Designing a minibinder against a Phaeodactylibacter glyoxalase

The target was a glyoxalase from Phaeodactylibacter.

Target sequence: MTDDQKISIRPEVLTKDIESTPAEHFQNATLRPVLKLQNELLQAVFLHMMDKRKVSFRQQSPQDQAAQIKHSLSKDKRLRFQLLGVVIGQFTTAEYTEFLALEQEAVRRIFTMMAQRLKDGLIKTT

Starting binder, 81 residues: GAEKMIRRIIKAYRKYRKAGEMEKLRQFLIALLDEIADSDDDEEYPFAFGFLIEGDKLLLSIWDSDDDGEPLLIELNKNNQ

Predicted starting complex, target first:
């Protein structure tokens, strides 16, 4: 799949016409569309890991689920590497170069946004 | 690392169960999840954890951060004790 084809399958995300730092630009132009594209797969990977770790995630309260998501995305390296791979695997080569130039800042933003998407998608609103 | 954290959890469980304050135990455990998540010190916290609910049993599930193996399971309440 060419880089142009990778971009073409992404959902449209409204971006602001406002000056931004390089990290903010990368977040808006690359991370938001890619995370939205991968939303269901990220949830599936997370839930499978909860099963593997013998965590009764679905039976927890919304507060406990939010805390578990934050905890696991911070401390479970196997989960982190799998989730990061799901995201990076959708980058173009130019976007990967941009990601490397931002280093830990880009990784921090990826997991912050991912945690919110997992909360929104997995936590019951009853 | 993990042994020290397990002792903290067991001590808190015993304290709050004896006092009949199981909601405070839950709040302690949530705070502990956040404390470990916010830690940059992999040498002190080289693990993650969660909870397994099996019927009326509540277990602590603990695993090494960099391991695909089976988690360690520790029963916190022995029939709510």
């Amino acid at each position: 799949m060419t880089d142009d084809q990778k971009i073409s399958i992404r959902p449209e995300v409204l971006t602001k016409d406002i000056e931004s730092t390089p990290a903010e630009h990368f977040q808006n132009a690359t991370l938001r569309p890619v995370l939205k594209l991968q939303n269901e797969l990220l949830q599936a990977v997370f839930l499978h890991m909860m099963d593997k770790r013998k965590v009764s995630f679905r039976q927890q309260s919304p507060q406990d689920q939010a805390a578990q998501i934050k905890h696991s995305l911070s401390k479970d390296k196997r989960l982190r590497f799998q989730l990061l791979g799901v995201v990076i695997g959708q980058f173009t080569t130019a976007e990967y170069t941009e990601f490397l130039a931002l280093e830990q800042e880009a990784v921090r933003r990826i997991f912050t946004m991912m945690a919110q998407r997992l909360k929104d998608g997995l936590i019951k609103t009853t | 690392g993990a042994e020290k954290m397990i002792r903290r959890i067991i001590k808190a469980y015993r304290k709050y169960r004896k006092a009949g304050e199981m909601e405070k135990l839950r709040q302690f455990l949530i705070a502990l999840l956040d404390e470990i998540a916010d830690s940059d010190d992999d040498e002190e916290y080289p693990f993650a954890f969660g909870f397994l609910i099996e019927g009326d049993k509540l277990l602590l599930s603990i695993w090494d951060s960099d391991d695909d193996g089976e988690p360690l399971l520790i029963e916190l309440n022995k029939n709510n004790q």

All structures and outcomes here were predicted by computer, and none was measured.

The first variant carried F49K, in the binder's first strand. F49 lay against the target's H71, and its backbone hydrogen-bonded to Q68 and H71. Predicted binding was much weaker, so the starting design remained the running best. The lysine kept the bond to Q68 but left H71 for the target's R53. Losing the hydrophobic ring probably hurt, and bringing two positive charges together may have added to the cost.

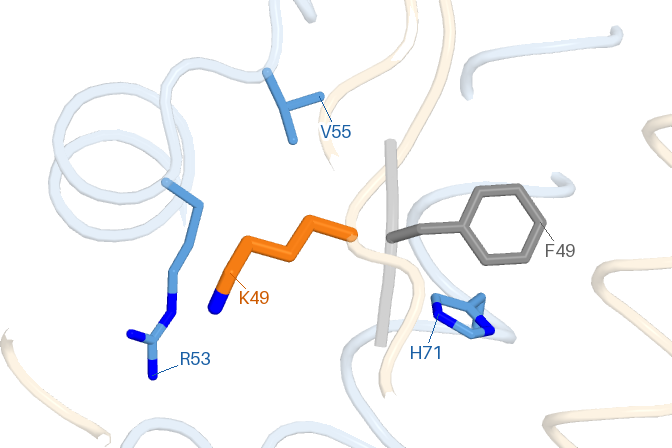
F49K with target residues R53, V55 and H71, showing the old side chain in gray, the new one in orange and the target's residues in blue. The close-ups each come from a single predicted structure, whose polar contacts are dashed; the description keeps to bonds found in a majority of the models.

P46D replaced a binder loop proline that had no lasting contact with the target. Predicted binding was stronger, and this variant became the running best, carrying D46 forward. The aspartate found no steady partner either, so direct contacts did not explain the gain. An extra negative charge may have suited a site rich in lysine and arginine, or the loop may have settled better without proline.

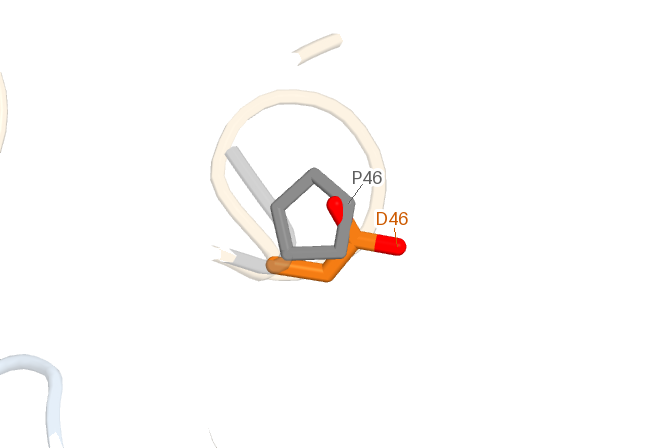
P46D, with no target residue near enough to be drawn.

In the binder's second helix, A37L replaced an alanine that nestled against the target's K70 and H71 and made a backbone hydrogen bond to S74. The replacement was expected to reduce affinity greatly. Leucine held no stable contact, and the neighboring binder residue I36 lost H71 and K75. The larger side chain probably could not fit where the helix approached the target so closely.

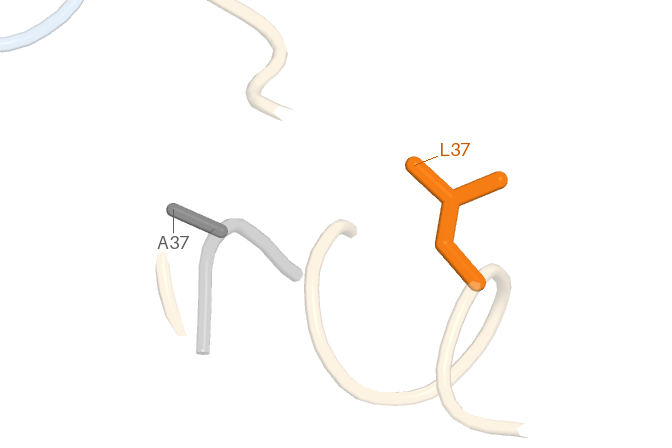
A37L, with the old binder overlaid on the new pose and no target residue within drawing range.

Y45H changed a binder loop tyrosine that only grazed the target's K75. Predicted binding came out weaker. The histidine made a backbone hydrogen bond to K75, while the binder's A37 lost its bond to S74. The tyrosine may have helped shape the loop, though the contacts offered no clear explanation.

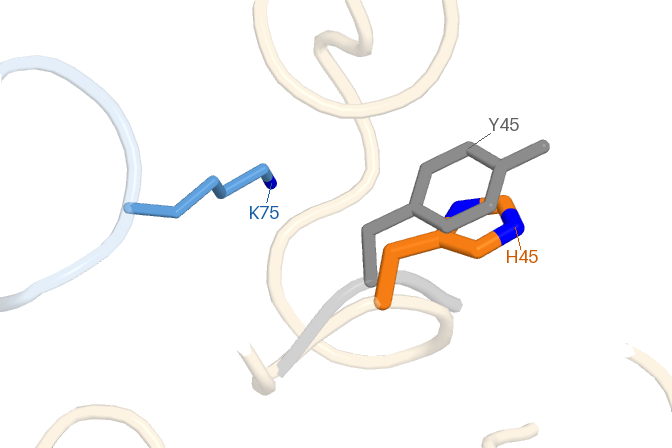
Y45H beside target residue K75.

Next came A48F in the binder's first strand, where alanine rested against the target's K75. This was expected to reduce affinity. The phenylalanine reached R53, H71, K75 and D76, but the binder's W63 lost its contact with V55 and its hydrogen bond to D76, and A37 lost its bond to S74. The ring seemed to gain its contacts at the expense of nearby ones.

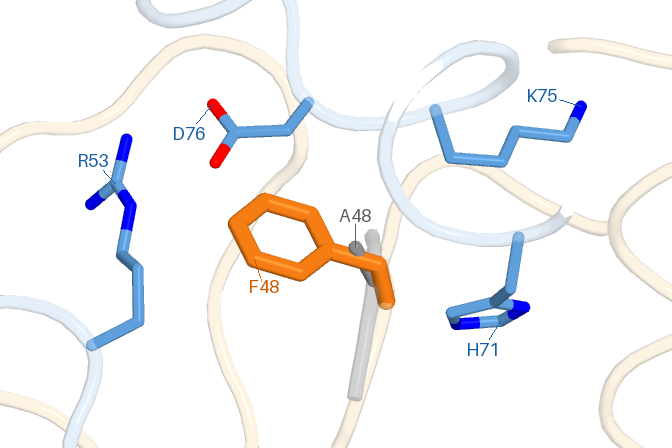
A48F among target residues R53, H71, K75 and D76.

F49H put a different ring in place of the binder phenylalanine that lay against the target's H71. Predicted binding was far weaker than for the running best. Histidine preserved the backbone bonds to Q68 and H71 and even added a hydrogen bond to H71, yet the binder's I30 lost D64, and L33 lost A67 and its backbone bond to H71. A smaller, more polar ring probably supported the adjacent helix less well.

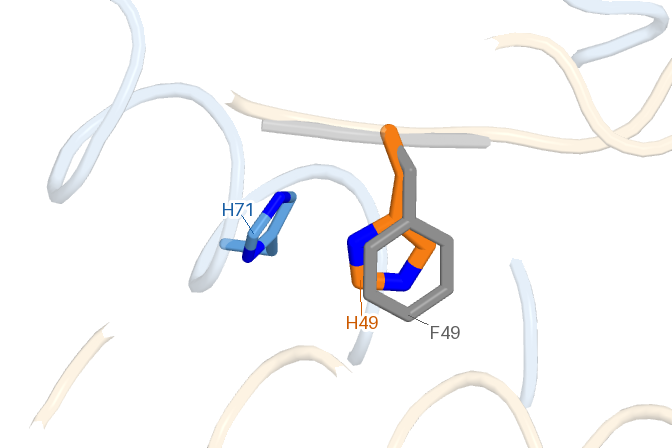
F49H beside target residue H71.

D66E lengthened an acidic binder loop residue that touched the target's K77. Predicted binding was essentially unchanged, and the replacement was not kept. Glutamate maintained the contact and added a salt bridge to K77. Such a pair may be worth little when it competes with water and has to restrain two flexible side chains.

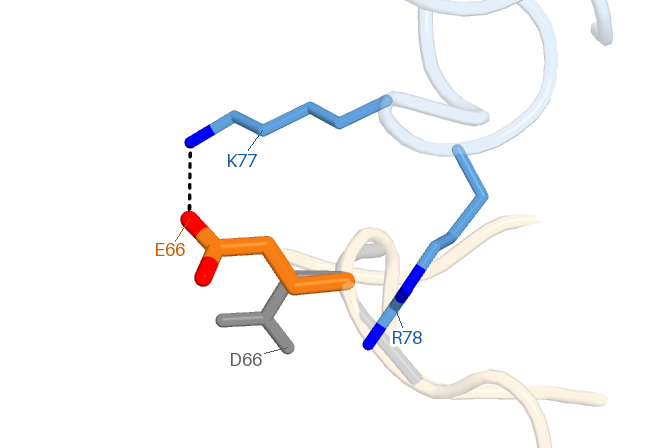
D66E with target residues K77 and R78.

In the binder's second strand, W63F replaced a tryptophan that leaned on the target's R53 and V55 and hydrogen-bonded to D76. Predicted binding became much weaker. Phenylalanine touched R53 and D76 but no longer reached V55, and the hydrogen bond was gone. Tryptophan probably suited this spot because it offered both a broad surface and a ring NH that could donate to aspartate.

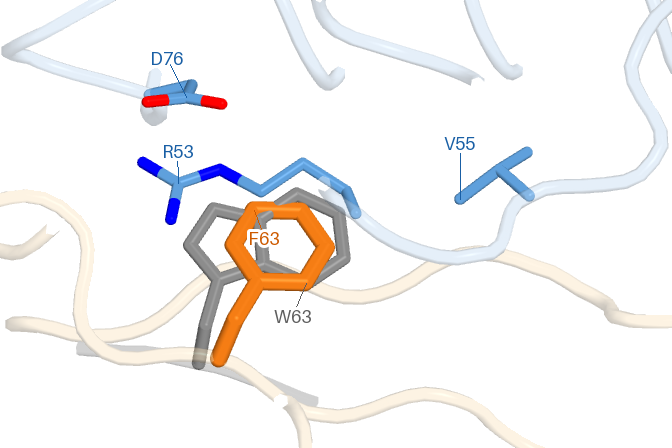
W63F with target residues R53, V55 and D76.

A37G removed the binder methyl group that sat against the target's K70 and H71. The result was weaker predicted binding. Glycine retained the backbone bond to S74 but lost both packing contacts, and it also tends to destabilize helices. Together with the leucine result, this suggested a space that alanine was just large enough to fill.

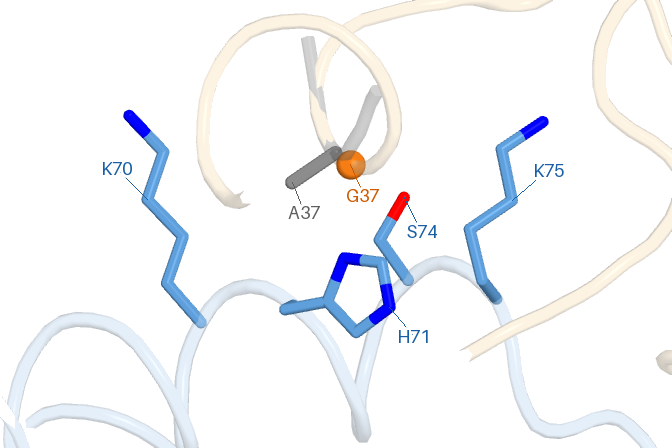
A37G among target residues K70, H71, S74 and K75.

One turn earlier in that helix, L33Y replaced a leucine that touched the target's A67 and H71 and made a backbone hydrogen bond to H71. A large reduction in affinity was predicted. Tyrosine made no persistent contact with the target, and the binder's I30 lost D64. The bulky ring with its polar tip probably could not occupy the leucine's place and shifted the helix.

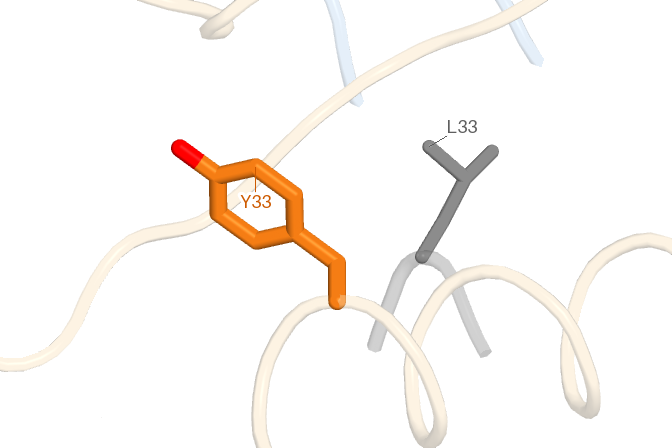
L33Y, with the old binder superimposed on the new pose and no target residue close enough to show.

F47H altered a phenylalanine in the binder's first strand that only brushed the target's K75. Predicted binding stayed about the same, and the running best was retained. Histidine had no steady target contact, while elsewhere the binder's A48 traded K75 for H71 and D34 gained a salt bridge to K70. Position 47 appeared to contribute little directly.

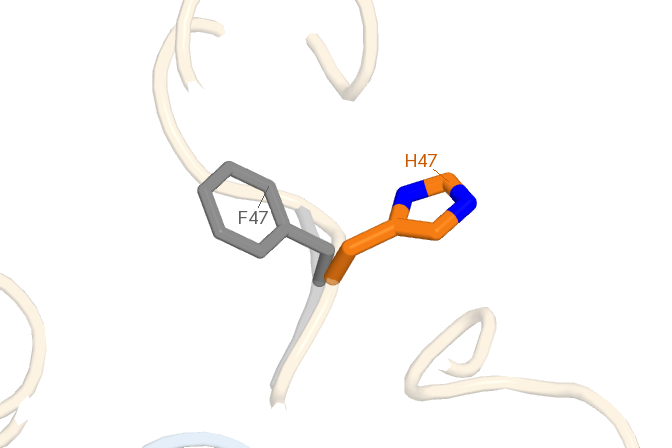
F47H, with no target residue near enough to appear.

D41N removed the negative charge from a binder loop residue with no regular target partner. There was no appreciable change in predicted binding, so D41 stayed. The asparagine had no steady contact either. This suggested that not every acidic residue mattered, even opposite such a positively charged site.

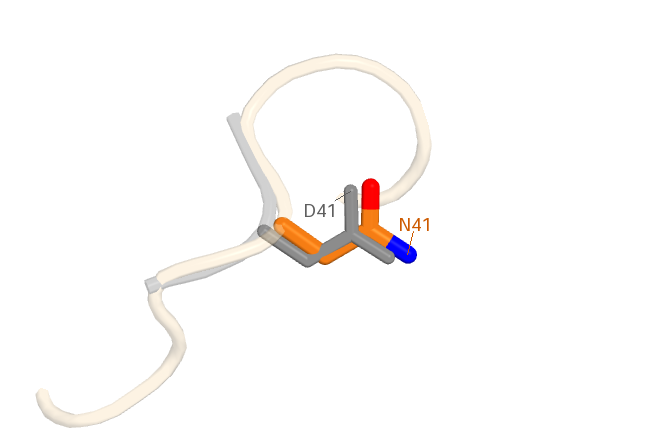
D41N, with no target residue within drawing range.

F49R placed arginine at the binder position where phenylalanine met the target's H71 and bonded through its backbone to Q68 and H71. It was expected to reduce affinity sharply. Arginine kept all of those contacts, but the binder's I30 and L33 lost the same ones as with histidine. A long, charged side chain apparently could not stand in for the hydrophobic ring in keeping the helix seated.

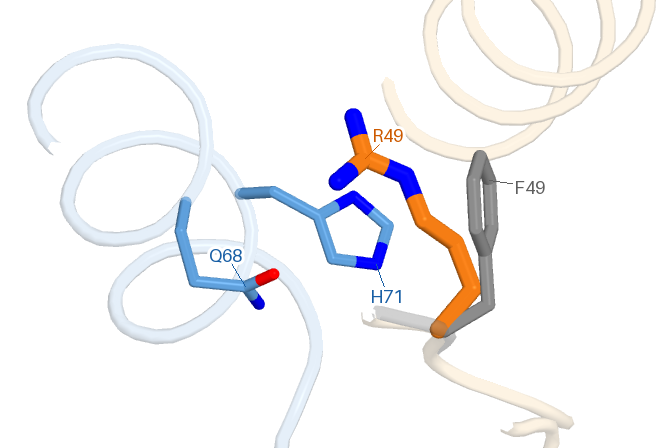
F49R with target residues Q68 and H71.

S39A took the hydroxyl from a binder loop serine whose backbone hydrogen-bonded to the target's K75. Predicted binding was comparable to that of the running best, which stayed in place. Alanine made the same bond, as was reasonable for an interaction that did not use the side chain. The binder's A37 lost its bond to S74 and D42 its salt bridge to K75, without an evident net cost.

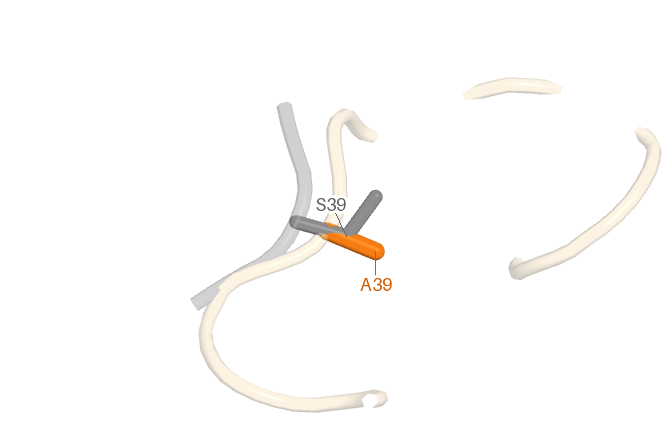
S39A, with no target residue close enough to be drawn.

A48V introduced a branched side chain in place of the binder alanine next to the target's K75. Predicted binding was much weaker. Valine touched H71, K75 and D76, but hydrogen bonds from the binder's A37 to S74 and from S65 to the K75 backbone disappeared. As with phenylalanine, crowding was a likely cause. Valine's heavier penalty suggested that bulk close to the backbone was especially hard to accommodate.

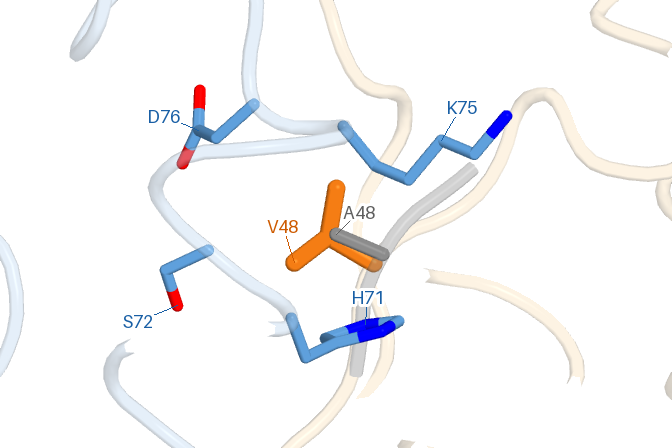
A48V among target residues H71, S72, K75 and D76.

F49K was then tried with D46 present, again replacing the binder ring that lay against the target's H71. Predicted binding was far weaker here too. This time lysine kept the H71 contact and both backbone bonds, while the binder's L33 lost A67 and its bond to H71, and E70 lost its salt bridge to K54. Repulsion from R53 therefore seemed secondary, since what every replacement at position 49 shared was the loss of a nonpolar ring.

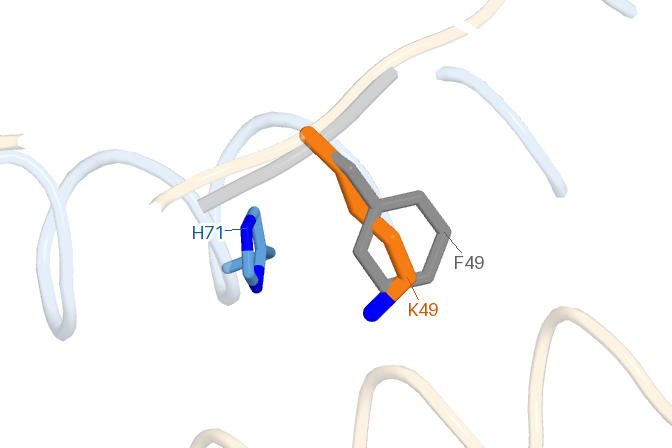
F49K beside target residue H71.

L33P put proline into the binder's second helix, replacing the leucine that contacted the target's A67 and H71. Affinity was expected to fall substantially. Proline formed no lasting target contact, and on either side of it I30 lost D64 and I36 lost H71 and K75. Proline lacks the backbone NH that a helix needs, so it probably distorted this stretch as well as removing the leucine's fit.

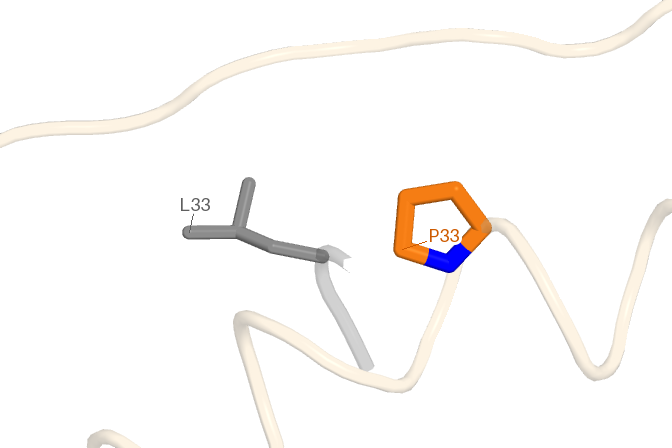
L33P, with the old binder overlaid on the new pose and no target residue near enough to show.

In the binder's third strand, L73I exchanged a leucine resting on the target's K54 for its isomer. Predicted binding held about level, and the replacement was not carried forward. Isoleucine touched K54 too, with no changes elsewhere. Either shape seemed able to cover the hydrocarbon part of the lysine side chain.

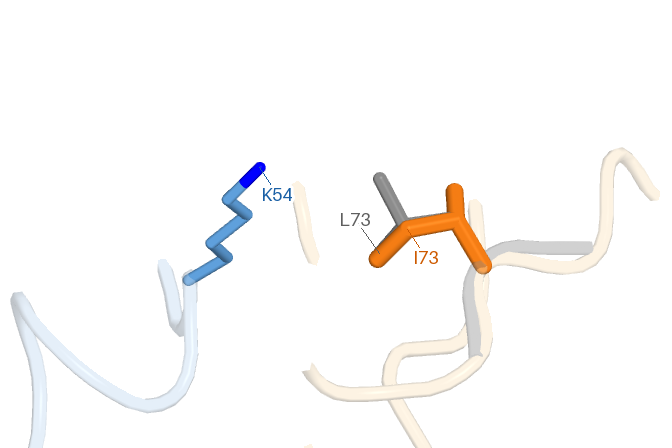
L73I beside target residue K54.

L52I made the same exchange in the binder's first strand, at another leucine touching the target's K54. It was expected to enhance affinity, and the variant became the running best. Isoleucine lay against S56, Q59 and Q60 instead. The binder's F51 and I53 gave up backbone bonds to S56 and I30 lost D64, while R26 gained packing against D64, Q27 a hydrogen bond to Q63, and D34 a salt bridge to K70. Isoleucine, which branches near the backbone and favors strands, may have encouraged a different seating of this edge of the binder.

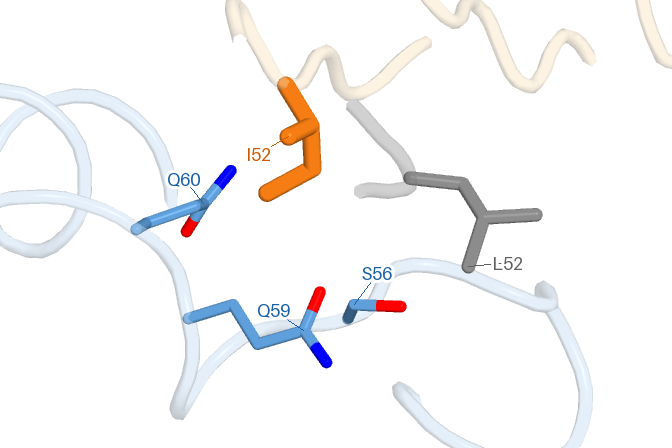
L52I with target residues S56, Q59 and Q60, the old binder overlaid on the new pose.

The best design overall was P46D/L52I, whose predicted binding was much stronger than that of the starting design, with a confidently modelled interface.

Final sequence: GAEKMIRRIIKAYRKYRKAGEMEKLRQFLIALLDEIADSDDDEEYDFAFGFIIEGDKLLLSIWDSDDDGEPLLIELNKNNQ

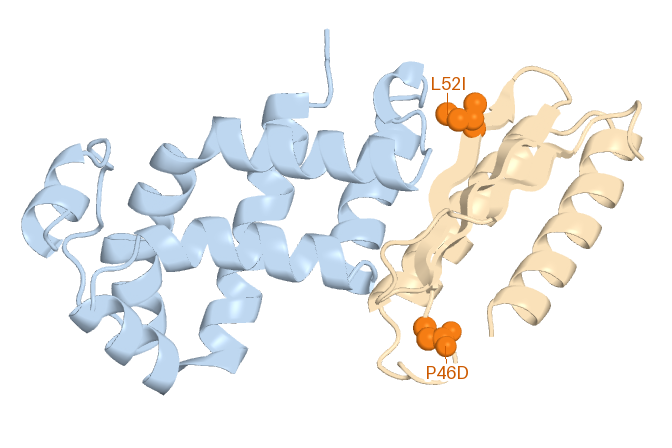
The whole final complex, with the target in pale blue, the binder in pale orange and the side chains of P46D/L52I as orange spheres.

For this target, the predictions favored a closely fitted hydrophobic patch around its H71. On the binder, that meant leucine at 33, phenylalanine at 49 and alanine at both 37 and 48. Tryptophan at 63 covered the target's R53 and V55 while hydrogen-bonding to D76, and isoleucine at 52 met S56, Q59 and Q60. In the loop before the first strand, tyrosine was preferred to histidine at 45, and aspartate to proline at 46.

Around that core, the binder's acidic D34, D38, D42, D66, D68 and E70 paired with the target's K52, K54, K70, K75 and R78, although most of these pairs were never tested individually. Binder positions 39, 41, 47, 66 and 73 each tolerated the one replacement tried. The predictions argued against polar or positive residues at 49, tyrosine or proline at 33, larger side chains at 37 or 48, glycine at 37 and phenylalanine at 63. They did not reward a side chain for touching more of the target when it unsettled the contacts around it.